# Side-chain substitutions in a nanobody against an Aeromonas LprI domain protein

The target is a lysozyme inhibitor LprI N-terminal domain-containing protein from Aeromonas.

Target sequence: MVFTLLFSLHANAAFSAKESKELALINSQHEAKLIDAEKSFSNSVKEAIDNDPDKKDTILTLKKSWDEFIKAKCDLEVFESKGTDAETAELSNCLVNEYTNAEKYFEHILP

Starting nanobody, numbered sequentially along the chain: EVQLVESGGGVVQPGGSLRLSCVASRIILRLYAMAWYRQTPGNQRDWLATISRIGDTDYADSVKGRFTVSRDNAKNTVYLQMNSLRPEDTALYYCRDERGDYWGQGTLVTVSS

All structures and binding outcomes here are predictions drawn from modeled interfaces, not measurements.

## Step 1: R99I

The R99I variant is predicted to lose much of its affinity for the target. In the starting design, the first incumbent, R99 of the binder's CDR3 lies against target E87 and forms a salt bridge with it. Isoleucine offers that carboxylate neither a charge nor a hydrogen bond, which may be why the variant cannot be placed reliably.

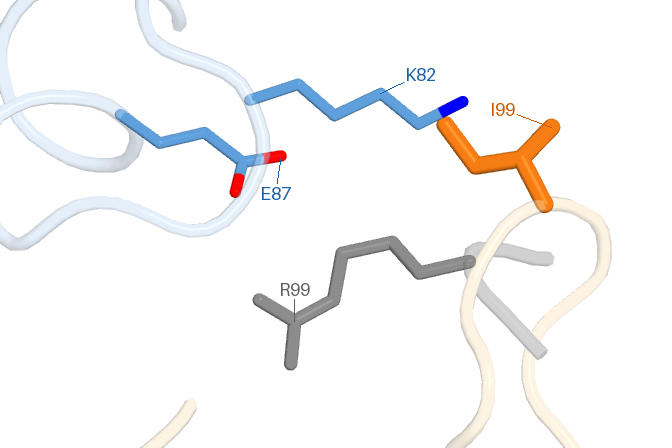
R99I overlaid on the earlier pose near target K82 and E87, with the old side chain gray, the new one orange and target residues blue. These views use one predicted model apiece and draw its polar contacts as dashes; the discussion ignores those that don't recur across predictions.

## Step 2: Y32S

Modeling places Y32S far below the incumbent. The binder's Y32, in CDR1, rests on target L91. Serine keeps a hydroxyl but gives up the ring, probably leaving the leucine uncovered, and no dependable binding mode emerges.

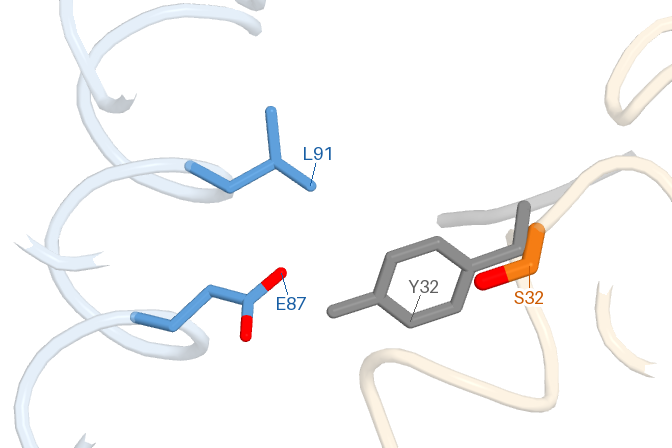
Y32S overlaid on the earlier pose, with target E87 and L91.

## Step 3: R30P

After R30P, the binder is expected to show a large loss in affinity. Its CDR1 residue R30 lies along target E31, L34 and I35 and pairs its charge with E31. Proline has neither the reach nor the charge, and it also restricts the loop backbone. The modeled complex becomes uncertain.

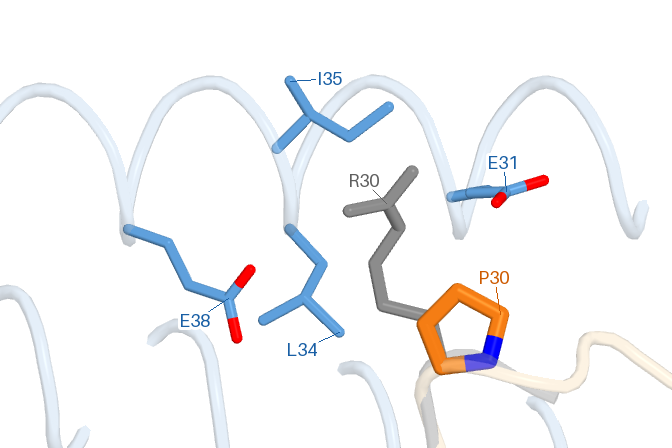
R30P overlaid on the earlier pose, with target E31, L34, I35 and E38.

## Step 4: I28L

The model indicates that I28L weakens the interface. I28 in CDR1 fits against target N27 and E31, whereas the leucine variant has no well-defined placement. The two side chains share size and hydrophobicity but branch at different carbons, so shape seems to matter here.

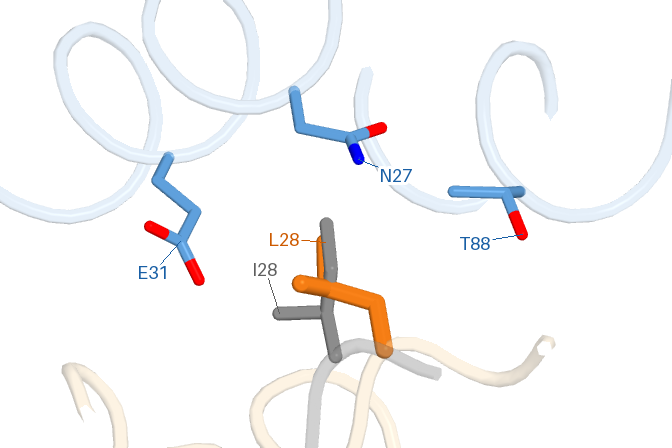
I28L beside target N27, E31 and T88.

## Step 5: R30N

With R30N, predicted binding is sharply diminished. Asparagine can form hydrogen bonds, but it is neutral and short. It probably replaces neither the arginine's salt bridge to target E31 nor its cover of L34 and I35, and the model settles on no clear arrangement.

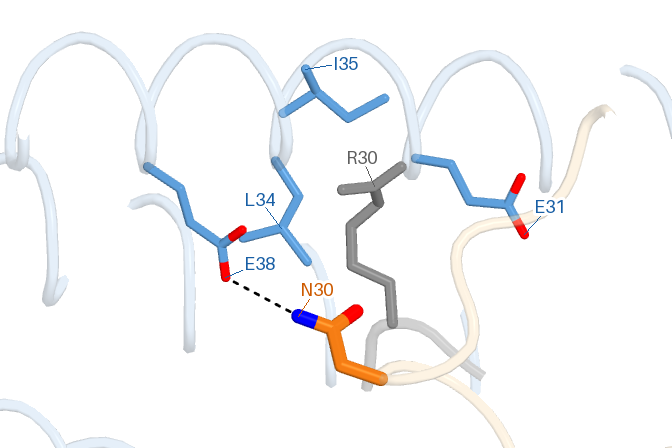
R30N beside target E31, L34, I35 and E38.

## Step 6: R30V

The R30V variant is predicted to lose affinity, though less than with proline or asparagine. Valine still touches target E31 and I35 but gives up L34 and the salt bridge. The nanobody shifts: its I28 leaves target E31, its I54 moves from target D67 to E38, and its E98 loses a salt bridge to target K71. Nonpolar contact appears to replace only part of the arginine's role.

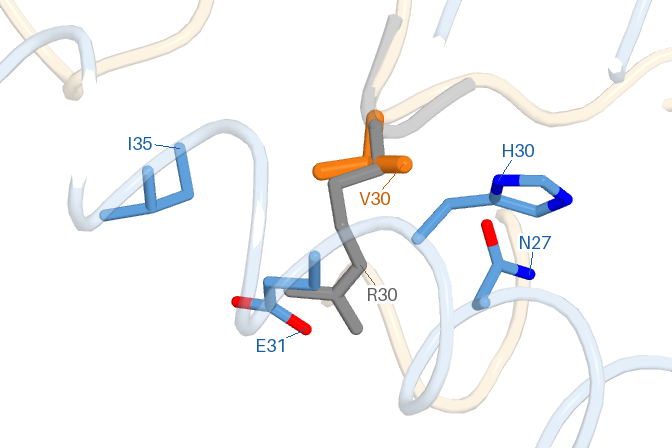
R30V with the old binder overlaid on the new pose, near target N27, H30, E31 and I35.

## Step 7: E98Y

Computed affinity for E98Y falls far below the incumbent's. E98 in CDR3 forms a salt bridge with target K71 while sitting close to the like-charged D75. Tyrosine would remove that repulsion, but it also removes the bridge and adds bulk, and the variant finds no trustworthy fit. The attraction to K71 may outweigh the unfavorable neighbor.

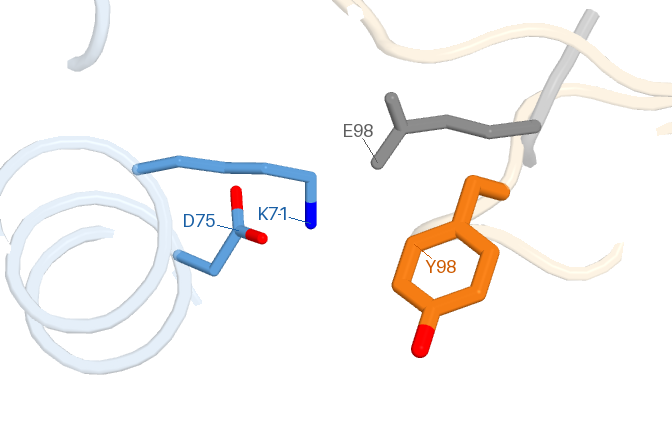
E98Y beside target K71 and D75.

## Step 8: R30H

After R30H, the binder shows a steep predicted drop in affinity, and its position on the target is unresolved. Histidine is shorter than arginine and mostly uncharged at neutral pH. The target's E31, L34 and I35 seem to call for a long, flexible chain with a positive tip.

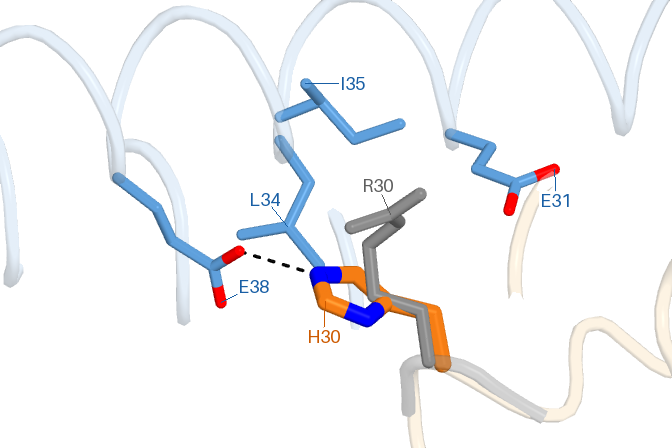
R30H beside target E31, L34, I35 and E38.

## Step 9: I54K

In the model, I54K greatly weakens the interface. I54 in CDR2 leans on target D67, so a lysine might seem well placed for a salt bridge, yet no credible complex results. The contacts do not explain this, although losing a compact nonpolar side chain may contribute.

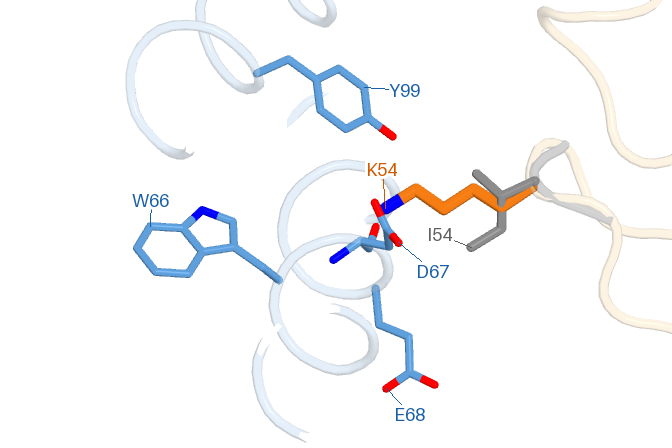
I54K overlaid on the earlier pose, with target W66, D67, E68 and Y99.

## Step 10: R53P

For R53P, binding is predicted to be much reduced. R53 in CDR2 forms a salt bridge with target E38, lies against L95 and hydrogen-bonds to target Y99. Proline can supply neither polar interaction and may distort the loop. The variant's placement is unreliable.

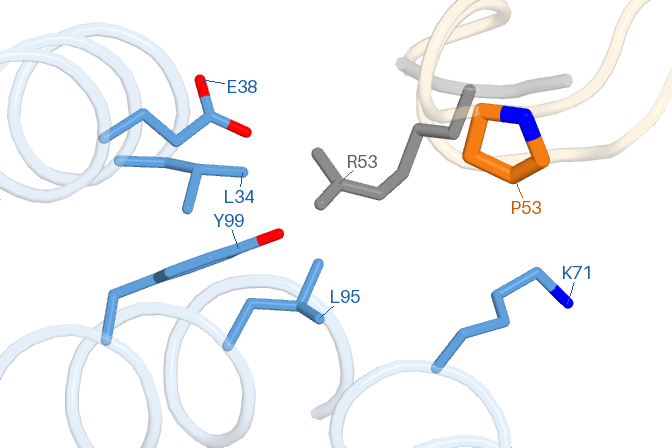
R53P beside target L34, E38, K71, L95 and Y99.

## Step 11: L31A

The L31A variant is predicted to gain affinity and becomes the incumbent. The binder's L31, in CDR1, contacted target T88 and S92; alanine touches L91 instead. Around it, binder R26 gains contact with target L23, I27 meets target T88, and the backbone of I28 hydrogen-bonds to that threonine. Binder E98 also no longer sits close to target D75. The smaller side chain probably lets CDR1 settle more closely, so that its neighbors more than repay the lost bulk.

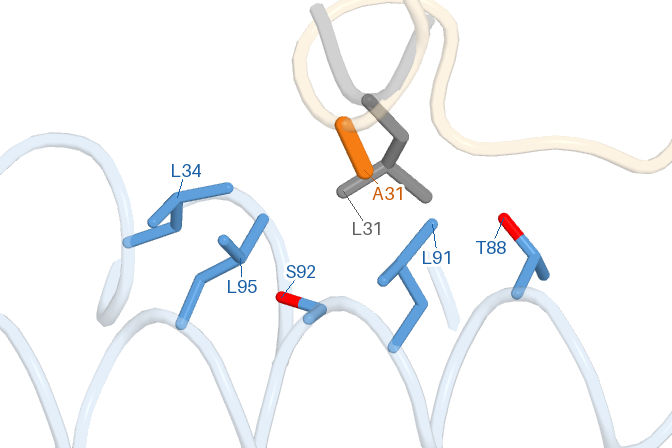
L31A beside target L34, T88, L91, S92 and L95.

## Step 12: E98D

Modeling places E98D above the incumbent, and it is carried forward with L31A. Aspartate keeps the salt bridge to target K71 on a shorter side chain, although the like charge of target D75 is close again. Binder R99 gains hydrogen bonds to the target backbone at D75 and V78.

Further along the binder, D101 leaves target K82 and the like-charged E87, and Y102 loses a hydrogen bond to E87. The benefit may come from this resettling of CDR3 around a preserved charge pair.

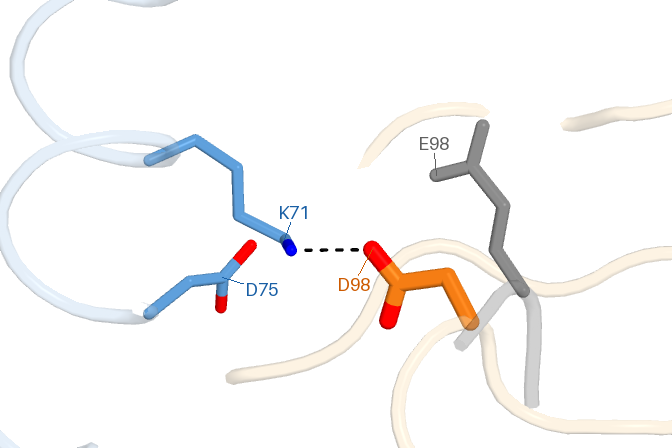
E98D beside target K71 and D75.

## Step 13: D98N

After D98N, a large loss in affinity is expected, and the model cannot seat the nanobody with confidence. Asparagine nearly matches aspartate in shape but is neutral, removing both the salt bridge to target K71 and the repulsion from D75. Together with the tyrosine result, this suggests that binder position 98 needs its negative charge.

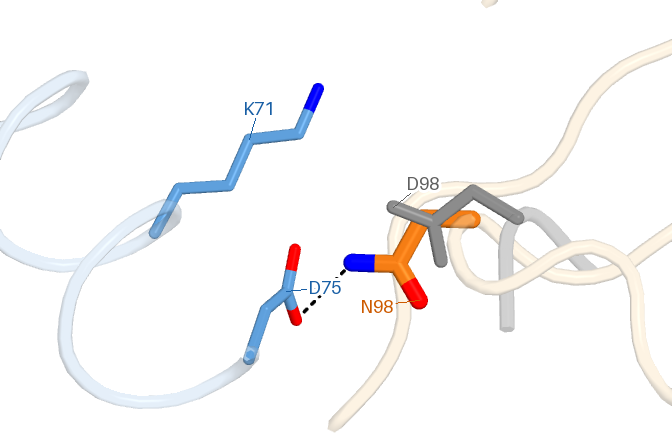
D98N beside target K71 and D75.

## Step 14: A33P

The model finds that A33P severely weakens the interface. A33 in CDR1 only grazes target K71, and proline makes fuller contact with it. However, binder R30 loses its salt bridge to target E31, and binder R99 loses both its salt bridge to target D75 and its hydrogen bond to that residue's backbone. The rigid ring may disturb how the loops sit, at a cost well beyond the local gain.

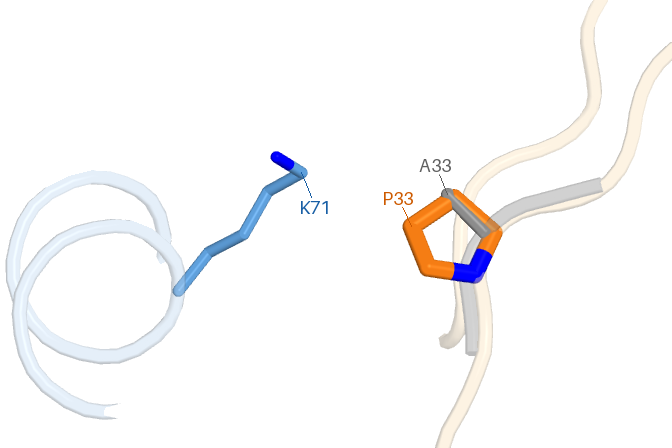
A33P beside target K71.

## Step 15: I28Q

With I28Q, computed binding is greatly diminished. In the incumbent, the binder's I28 nestles against target N27, E31 and T88, with its backbone hydrogen-bonded to T88. Glutamine might seem suited to these polar neighbors, but it yields no convincing complex. Since leucine also fell short, isoleucine's branching next to the backbone is a plausible requirement.

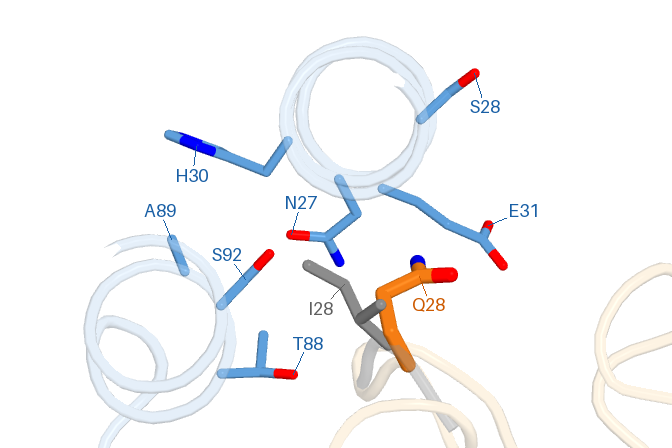
I28Q overlaid on the earlier pose, with target N27, E31, T88 and S92 among the residues drawn.

## Step 16: Y32R

The Y32R variant is expected to bind far more weakly than the incumbent. The binder's Y32 now lies against target E87, T88 and L91 and hydrogen-bonds to E87 and T88. Arginine could in principle pair with E87, but it lacks the rigid aromatic ring that probably fits this patch. Its binding mode remains undetermined.

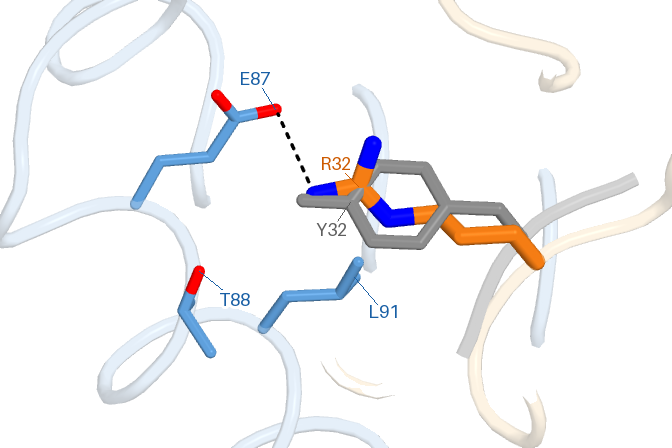
Y32R beside target E87, T88 and L91.

## Step 17: R99H

Predicted affinity puts R99H above the incumbent, and it joins L31A and E98D. The binder's arginine made salt bridges to target D75 and E87, hydrogen bonds to the backbone of D75 and V78, and a bond from its own backbone to K82. Histidine trades these for hydrogen bonds to D75 and E87 while lying against both and against K82.

A full positive charge thus appears unnecessary. Given the isoleucine result, the site seems to favor hydrogen bonding to the acids, which a compact ring may provide with less loss of flexibility.

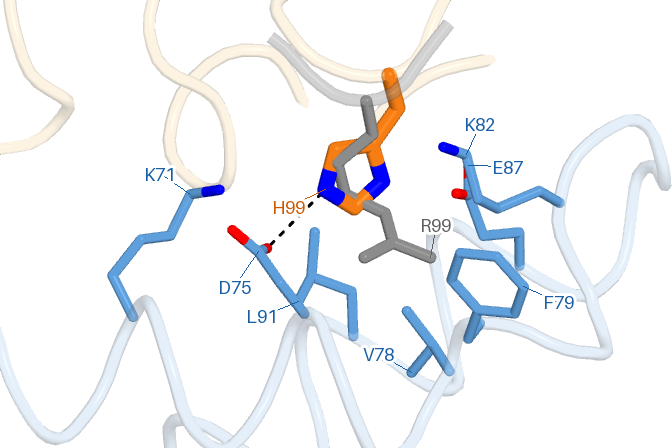
R99H with target D75, V78, K82 and E87 among the residues drawn.

## Step 18: Y32T

After Y32T, the binder is predicted to lose much of the incumbent's affinity, and no reliable fit is found. Threonine has a hydroxyl but is probably too short to span target E87, T88 and L91 as tyrosine does. Serine, arginine and threonine all lack the ring, which points to its importance.

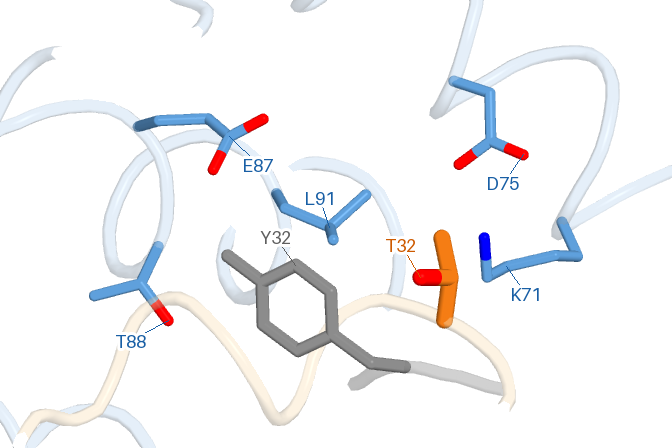
Y32T overlaid on the earlier pose, with target K71, D75, E87, T88 and L91.

## Step 19: R53S

According to the model, R53S weakens the interface greatly and leaves the nanobody's placement in doubt. In the incumbent, binder R53 bridges to target E38, hydrogen-bonds to target Y99 and lies against K71, L95 and Y99. Serine avoids proline's backbone constraint yet also fares poorly, suggesting that the arginine's length and charged tip are what count.

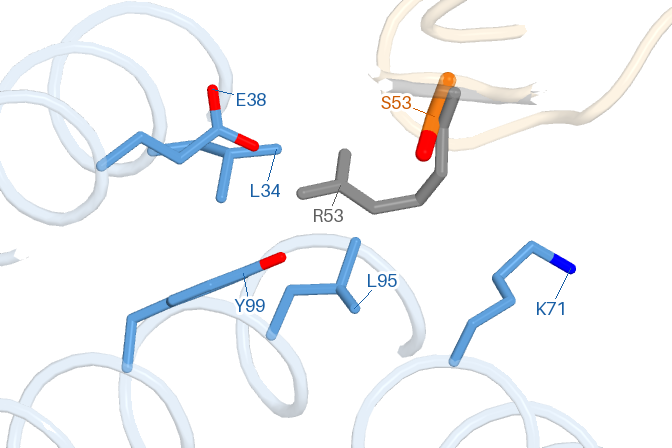
R53S overlaid on the earlier pose, with target L34, E38, K71, L95 and Y99.

## The design with L31A+E98D+R99H

The best design overall carries L31A+E98D+R99H. Its interface is modeled with confidence, and its predicted binding is far better than that of the starting nanobody.

Final sequence: EVQLVESGGGVVQPGGSLRLSCVASRIILRAYAMAWYRQTPGNQRDWLATISRIGDTDYADSVKGRFTVSRDNAKNTVYLQMNSLRPEDTALYYCRDDHGDYWGQGTLVTVSS

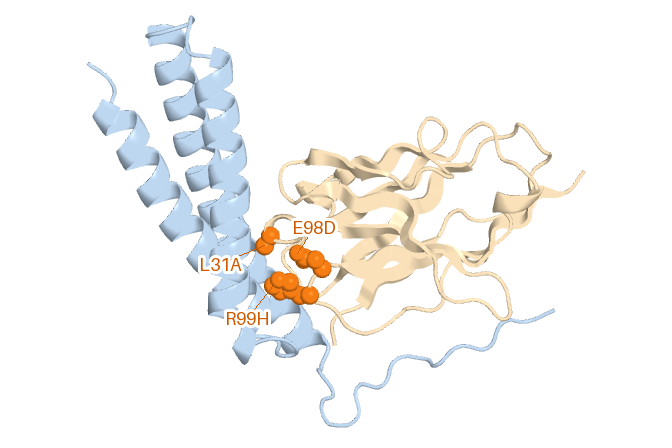
The whole final complex, with the target pale blue, the binder pale orange and the side chains that differ from the start as orange spheres.

## What the target favors in a binder

The predictions favor long, positive side chains where target acids adjoin nonpolar helix surface. Binder R30 pairs with target E31 and E38 while covering L34 and I35, and binder R53 pairs with E38 while reaching target L95 and Y99.

In CDR1, they favor isoleucine at position 28 against target N27, E31 and T88, a small alanine at 31 against L91, and tyrosine at 32 across E87, T88 and L91. In CDR2, isoleucine is preferred to lysine at 54, beside target D67. CDR3 does best with a short acid at 98 for target K71 and a hydrogen-bonding histidine at 99 for target D75 and E87. Binder R26, I27 and D56 also contact the target, at D85, T88 and K64 respectively, but their importance is untested.

The predictions argue against proline at binder positions 30, 33 and 53, shortening the arginines at 30 and 53, neutralizing 98, removing the ring at 32, or placing a purely nonpolar side chain at 99. They also caution against adding a positive charge merely because a target acid is near: at positions 32 and 54, the uncharged original is expected to bind far better.